Student: The starting design is a 68-residue minibinder: SFEERMEKLMELYDKLGDLLTEDTFIIGKDNGNPLILAPPKTAKKIIKTLKKDIEKGSKYEVEVIDNN

Its target is a UspA domain-containing protein from Eubacteriaceae: MKKILIPVDGSEYSDKALESGKKLAKAFDSKVILVHVKDVRFPLYPYEPGNVVDMGSTLQQLVDAAGTHSQKILDKSKEYFADMIDSVETIELEGDPANRLIKFINENDDIDLVIMGSVGISGGIQSFILGSVTNKVLHHIKKPVMVVR

Structure prediction before any mutation:
Amino acid sequence: MKKILIPVDGSEYSDKALESGKKLAKAFDSKVILVHVKDVRFPLYPYEPGNVVDMGSTLQQLVDAAGTHSQKILDKSKEYFADMIDSVETIELEGDPANRLIKFINENDDIDLVIMGSVGISGGIQSFILGSVTNKVLHHIKKPVMVVR
Amino acid sequence: SFEERMEKLMELYDKLGDLLTEDTFIIGKDNGNPLILAPPKTAKKIIKTLKKDIEKGSKYEVEVIDNN
Repeated sequence: MKKILIPVDGSEYSDKALESGKKLAKAFDSKVILVHVKDVRFPLYPYEPGNVVDMGSTLQQLVDAAGTHSQKILDKSKEYFADMIDSVETIELEGDPANRLIKFINENDDIDLVIMGSVGISGGIQSFILGSVTNKVLHHIKKPVMVVR
Repeated sequence: SFEERMEKLMELYDKLGDLLTEDTFIIGKDNGNPLILAPPKTAKKIIKTLKKDIEKGSKYEVEVIDNN
């Protein structure tokens, strides 16, 4: 096990995936790829006379805020790996989280394991609840997977 | 398939219960048996817990890990 991919979104669920991923990476001396997909949404705006400068400035502020948020998530995720930082790479992607993760995973054959968090546990017999991103990614990849509860 | 992989993962989470400590990991494979990684003492307990299922023909991979 040489390379582990951990998608991160700043939630407590991806934080649990980081914790498990670090322990496993230490056990196998693995490299870790932390991936965040930046979700930049452009609101639909009707063009009106006299608003072009304001609309352009607003769009740039939204792009800047998305980049700042993405960097905070990646920086916080790297803190889990402070004592092995030379083995950690961060990657920022842009687009729809599920589709972009699927594309990245399928384009990178050297990934040995994908670790993702669940969003909950149903009671009783074994089960857990997958978020929509996790569910879609797991349907479309063939790599070994770990789902952290 | 996704369904088979997830069904086997959910089964193991239920069967192993409290043995799934923070140093125990379960990896689902698309065309393979689930892989269980655990420290030596926990791995022995896991094998004992799964013994009946193994005797009935269930297949698991259990590997011992050291935390460096």

How does the binder sit?

Tutor: Every structure and binding change here is computed by a model, not measured. The binder's first strand pairs with the target through a backbone hydrogen bond from G28 to target V145, while binder F25 and I27 cover a hydrophobic patch including target L24, L113 and M146. Along the binder's first helix, F2 meets target L130, L138 and H139, and binder M6, M10 and Y13 gather around target F128.

Student: With that as the parent sequence, what comes of E to K at position 11, D to S at 14 and E to Q at 22?

Tutor: A large predicted loss. In the parent, helix residue D14 touches target Q126, loop residue E22 forms a salt bridge with target K23, and E11 has no steady partner. The mutant cannot be placed reliably, so the cause is unclear.

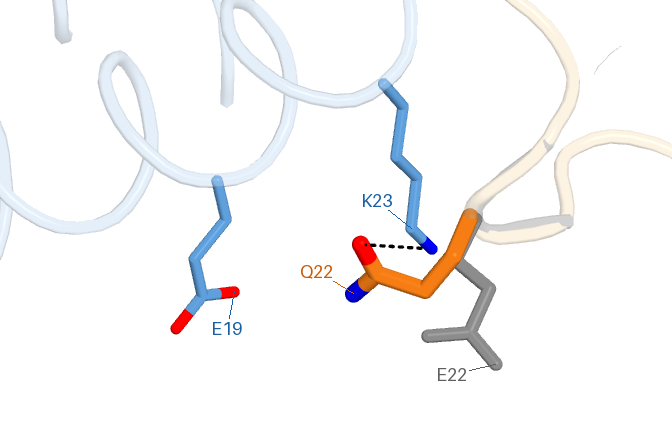
E to Q at position 22, with the old side chain gray, the new one orange, and target E19 and K23 blue. Each close-up shows one of several predicted models, with close polar atoms joined by dashes; the text follows the consensus of the predictions, so the two can differ.

Student: What about E to D at position 3, E to R at 22 and I to M at 27?

Tutor: This mutant is predicted to bind far more weakly, with no dependable pose. Binder E3 only grazes the target, but I27 rests against target L113, P144 and M146, where flexible methionine may fit less snugly. Arginine might also repel target K23.

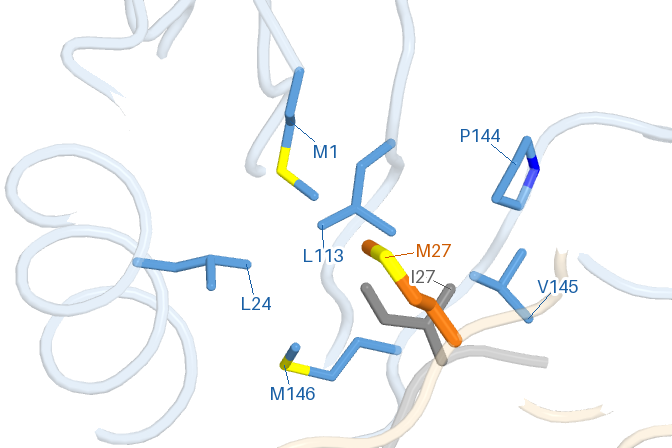
I to M at position 27, with target L113, P144 and M146.

Student: And Y to Q at position 13 with D to Y at 23?

Tutor: It is far inferior by the score, and its placement is uncertain. Binder Y13 lies against target F128 and R149 and hydrogen-bonds to the target's V147 backbone; glutamine probably cannot replace that ring. The loop mutation also removes the charge paired with target K23.

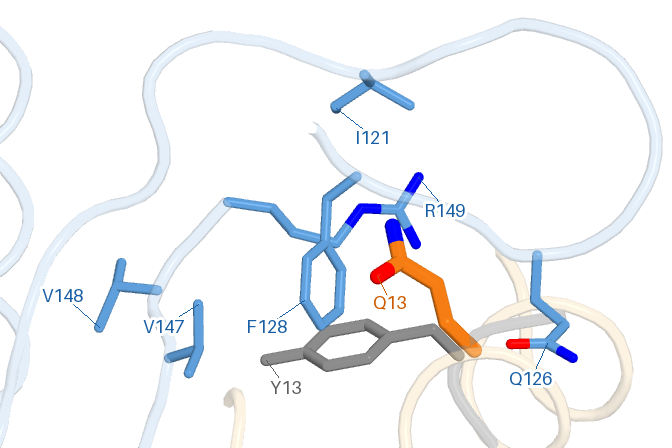
Y to Q at position 13, with target F128, V147 and R149.

Student: Suppose D to Y at position 23 comes with I to W at 26 and I to F at 27?

Tutor: That is expected to reduce affinity sharply. Binder I26 skims target V145 and M146, while I27 sits in the hydrophobic patch. Adjacent bulky rings could crowd the pairing strand, though no trustworthy pose shows this.

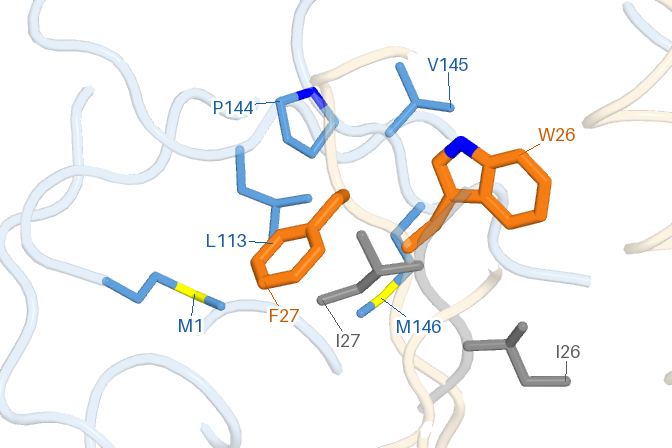
I to F at position 27 and I to W at 26, with target L113, P144, V145 and M146.

Student: How about R to N at position 5, F to W at 25 and N to Q at 68?

Tutor: The mutant underperforms badly in silico and finds no convincing fit. Asparagine likely lacks the reach of binder R5, which hydrogen-bonds to the target backbone at L138, I141 and K143. Tryptophan may be too large for the site beside target L24 and M146. The binder's terminal N68 has no regular contact to lose.

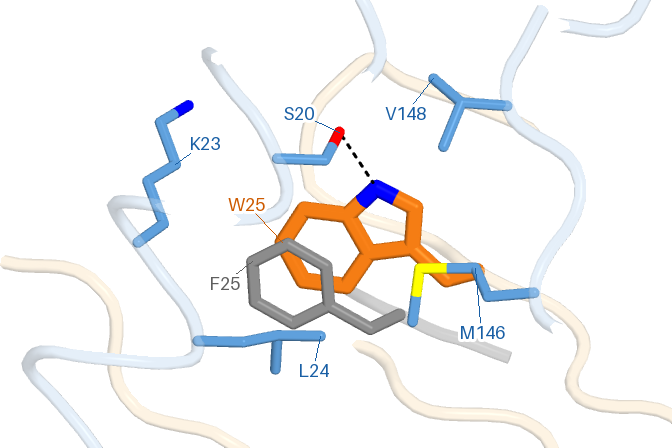
F to W at position 25, with target S20, K23, L24 and M146.

Student: What of L to M at position 9, D to E at 14 and I to T at 26?

Tutor: The predicted loss is large. In the parent, L9 brushes target F128, D14 meets target Q126, and I26 is marginal. These modest contacts do not explain the drop, and the mutant's pose is unresolved.

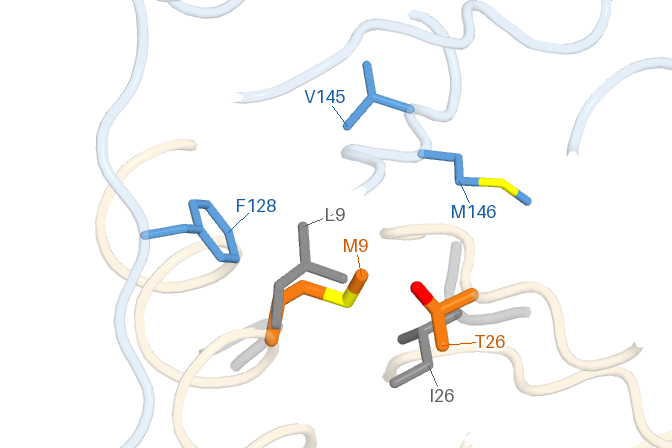
I to T at position 26 and L to M at 9, with target F128, V145 and M146.

Student: And E to D at position 7, E to R at 11 and E to D at 22?

Tutor: Predicted binding is about the same, so the parent sequence stays. Helix positions 7 and 11 have no steady contacts before or after. The shorter D22 keeps its backbone hydrogen bond to target K23 but loses both the salt bridge and the close approach to negatively charged target E19, effects that may cancel.

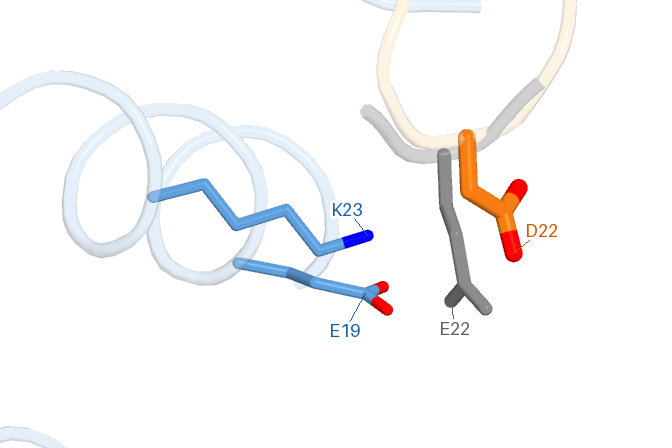
E to D at position 22, with target E19 and K23.

Student: What happens with F to N at position 25, I to N at 26 and D to E at 30?

Tutor: Binding is predicted to be much weaker, with no reliable placement. Binder F25 nestles among target S20, K23, L24 and M146, and small, polar asparagine would presumably cover them poorly. The changes at neighbouring I26 and at D30, which touches target K142, may contribute.

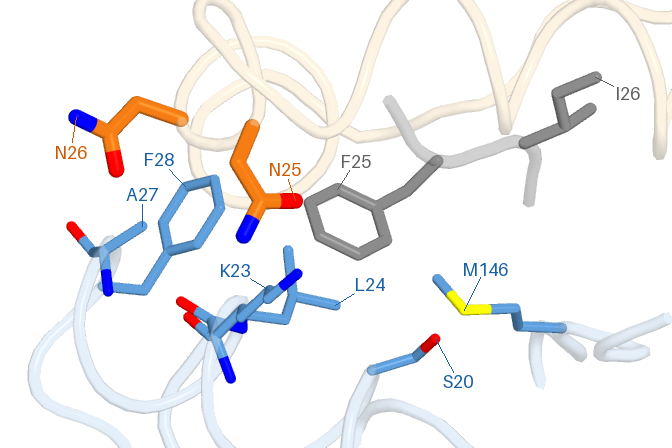
F to N at position 25 and I to N at 26, with target S20, K23, L24 and M146.

Student: And L to N at position 9, I to V at 27 and N to S at 67?

Tutor: It is inferior by the score. Valine shortens the side chain facing target L113 and P144, and asparagine puts a polar group near target F128, so hydrophobic packing may suffer. Binder N67 only grazes target K23 and A27. The new contacts are too uncertain to read.

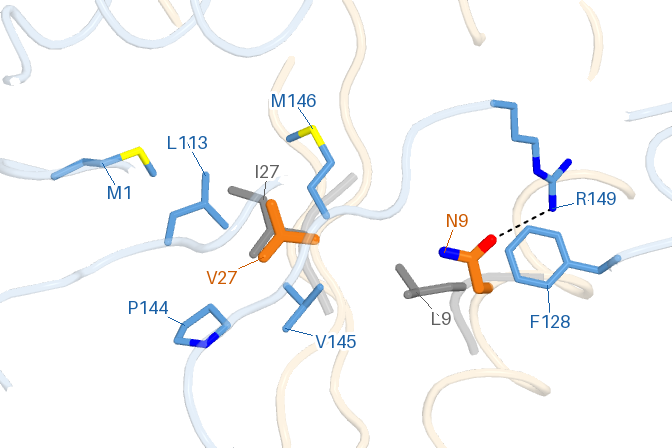
I to V at position 27 and L to N at 9, with target L113, F128 and P144.

Student: How does I to K at position 26 fare with N to F at 67?

Tutor: It is expected to reduce affinity greatly. Both original residues touch the target only lightly, and the mutant has no credible pose. Perhaps isoleucine, which favors strands, supports the binder's own fold.

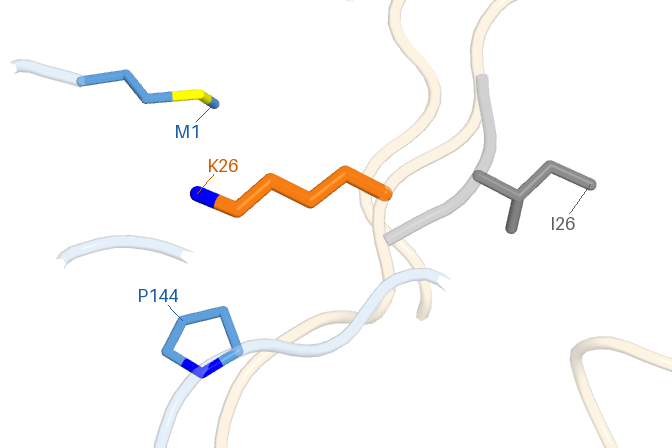
I to K at position 26, with target M1 and P144.

Student: What about R to F at position 5, M to N at 10 and D to Q at 30?

Tutor: A predicted loss, with the placement in doubt. Phenylalanine cannot make arginine's side-chain hydrogen bonds to the target backbone. But binder M10 contacts target S127 and F128, and binder D30 contacts target K142, so the blame cannot be assigned.

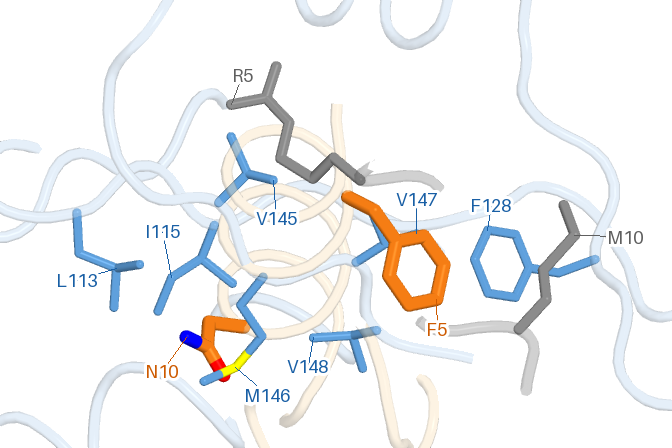
R to F at position 5 and M to N at 10, with target F128 and V145.

Student: And I to L at position 26, D to L at 66 and N to Y at 67?

Tutor: This mutant underperforms in silico and has no settled pose. Binder I26 and N67 are at the interface's fringe, and D66, in the terminal loop, has no steady partner. The contacts offer little explanation.

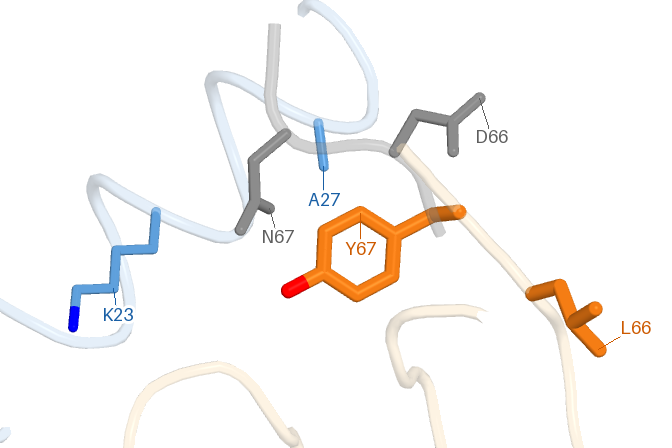
N to Y at position 67 and D to L at 66, with target K23 and A27.

Student: What of E to P at position 22, G to M at 28 and D to P at 30?

Tutor: A predicted gain, and this becomes the parent sequence. Where binder D30 touches only target K142, P30 lies against K142, K143 and P144. Binder P22 and M28 keep the backbone hydrogen bonds to target K23 and V145, while position 22 sheds its salt bridge and its like-charge encounter with target E19. Broader packing and stiffer loops may help, though no mutation is isolated. The gain comes despite binder F2 leaving target L130 and binder R5 losing its bonds to target L138 and I141.

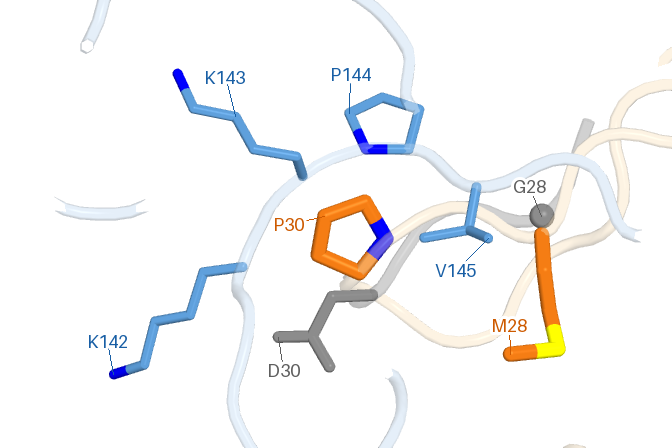
G to M at position 28 and D to P at 30, with target K142, K143, P144 and V145.

Student: From there, what about M to H at position 10 and F to L at 25?

Tutor: It is predicted to bind far more weakly and cannot be positioned with confidence. M10 has no steady contact in this parent, so suspicion falls on position 25, where leucine may underfill the ring's site against target L24 and M146.

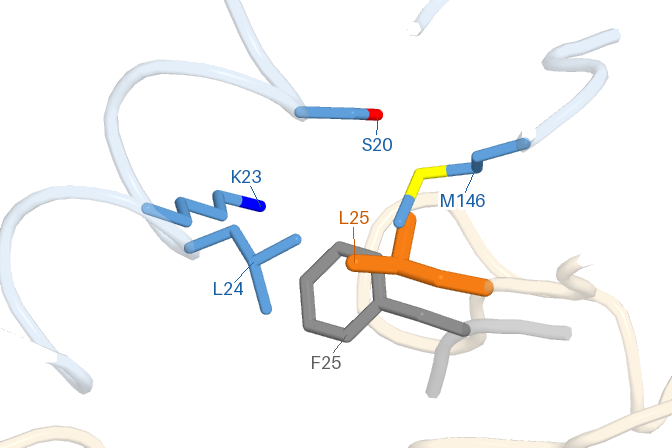
F to L at position 25, with target S20, K23, L24 and M146.

Student: And M to G at position 10 with I to R at 47?

Tutor: This mutant is superior by the score, and both mutations carry forward. G10 lightly brushes target G124, Q126 and F128, while position 47, in the second helix, still has no regular contact. Binder F2 and M6 gain packing against target L130, although binder D23 loses its salt bridge to target K23. Removing a side chain may let the helix settle against the target loop, but arginine could matter indirectly.

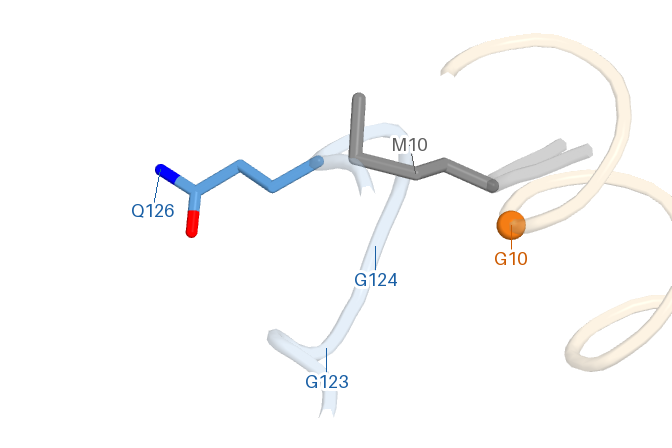
M to G at position 10, with target G123, G124 and Q126.

Student: How about E to Q at position 63, V to S at 64 and D to K at 66?

Tutor: It is level by the score, so the parent sequence stands. Positions 63 and 64, on the third strand, remain without steady contacts. K66 now grazes target A27, and the salt bridge from binder D23 returns without evident benefit.

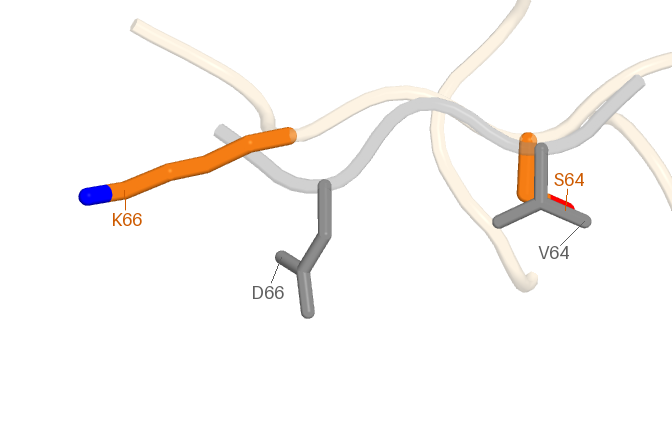
D to K at position 66 and V to S at 64, with no target residue near enough to draw.

Student: What comes of E to K at position 7, D to P at 18 and P to F at 34?

Tutor: The mutant is predicted to bind more tightly and becomes the parent sequence. Position 7 gives up a faint touch on target I125. Neither loop position 18 nor strand position 34 has a steady target contact before or after, so the contacts leave this gain unexplained.

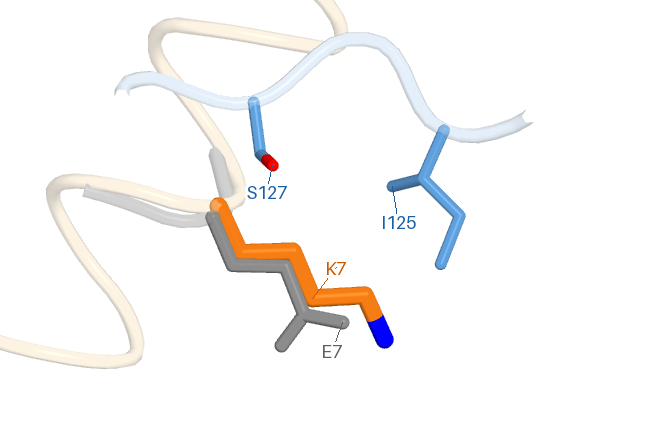
E to K at position 7, with target I125 and S127.

Student: And K to F at position 29, E to Q at 63 and V to S at 64?

Tutor: Expected affinity is essentially unchanged, and the mutations are not kept. F29 rests on target P144, which lysine only skims, and binder L9 gains contact with target V147. Positions 63 and 64 stay uninvolved. Extra packing does not guarantee a predicted gain.

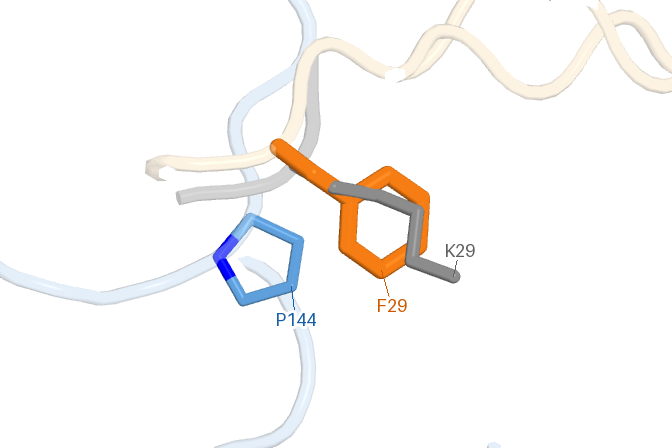
K to F at position 29, with target P144.

Student: What about E to K at position 11, D to Y at 14 and L to R at 37?

Tutor: It underperforms heavily in silico, with no dependable pose. Binder L37, on the second strand, leans on target F28, a nonpolar contact that arginine probably suits poorly. Tyrosine might also crowd target Q126, which D14 touches; E11 has no steady partner.

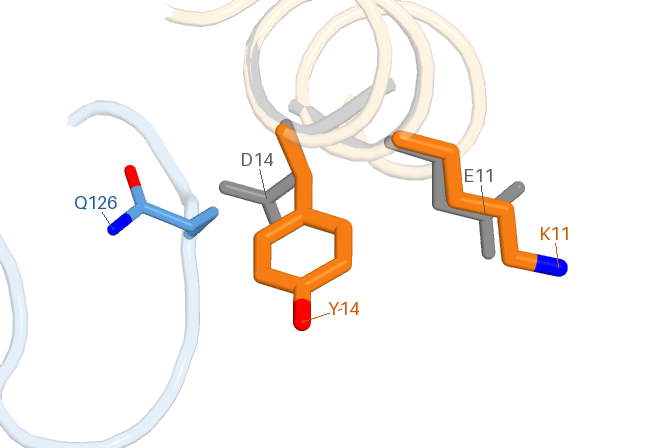
D to Y at position 14 and E to K at 11, with target Q126.

Student: Which design is best overall?

Tutor: The current parent sequence, far superior to the start by the score and with a confidently predicted interface: SFEERMKKLGELYDKLGPLLTPDTFIIMKPNGNFLILAPPKTAKKIRKTLKKDIEKGSKYEVEVIDNN

It carries E to K at position 7, M to G at 10, D to P at 18, E to P at 22, G to M at 28, D to P at 30, P to F at 34 and I to R at 47.

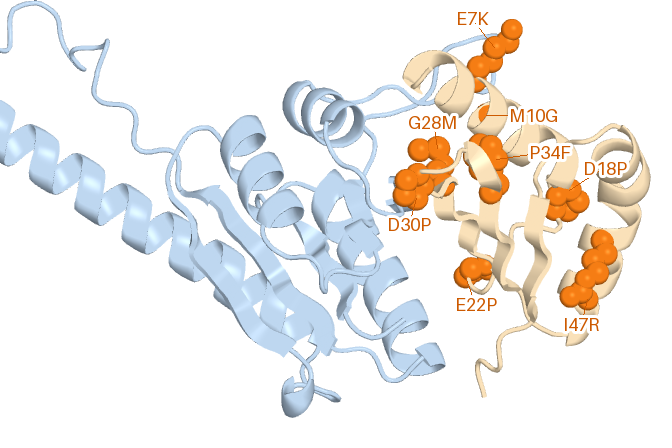
The whole final complex, with the target pale blue, the binder pale orange and side chains that differ from the start as orange spheres.

Student: So what does this target want from a binder?

Tutor: The predictions favor hydrophobic packing around a backbone hydrogen bond from binder position 28 to target V145. That means phenylalanine at 25 against target L24 and M146, isoleucine at 27 against target L113 and P144, and proline at 30 along target K142 to P144. On the helix, aromatic F2 and Y13 and nonpolar M6 and L9 cover the region around target F128 and L130, with glycine accepted at 10 and aspartate retained at 14. Binder L37 and I65 supply aliphatic partners for target F28. Salt bridges to target K23 appear dispensable.

The predictions disfavor mutants that resize F25, replace I26, I27, R5 or D14, remove the ring at 13, or put a charge at 37. Because every mutant combines mutations, each of these preferences remains an inference.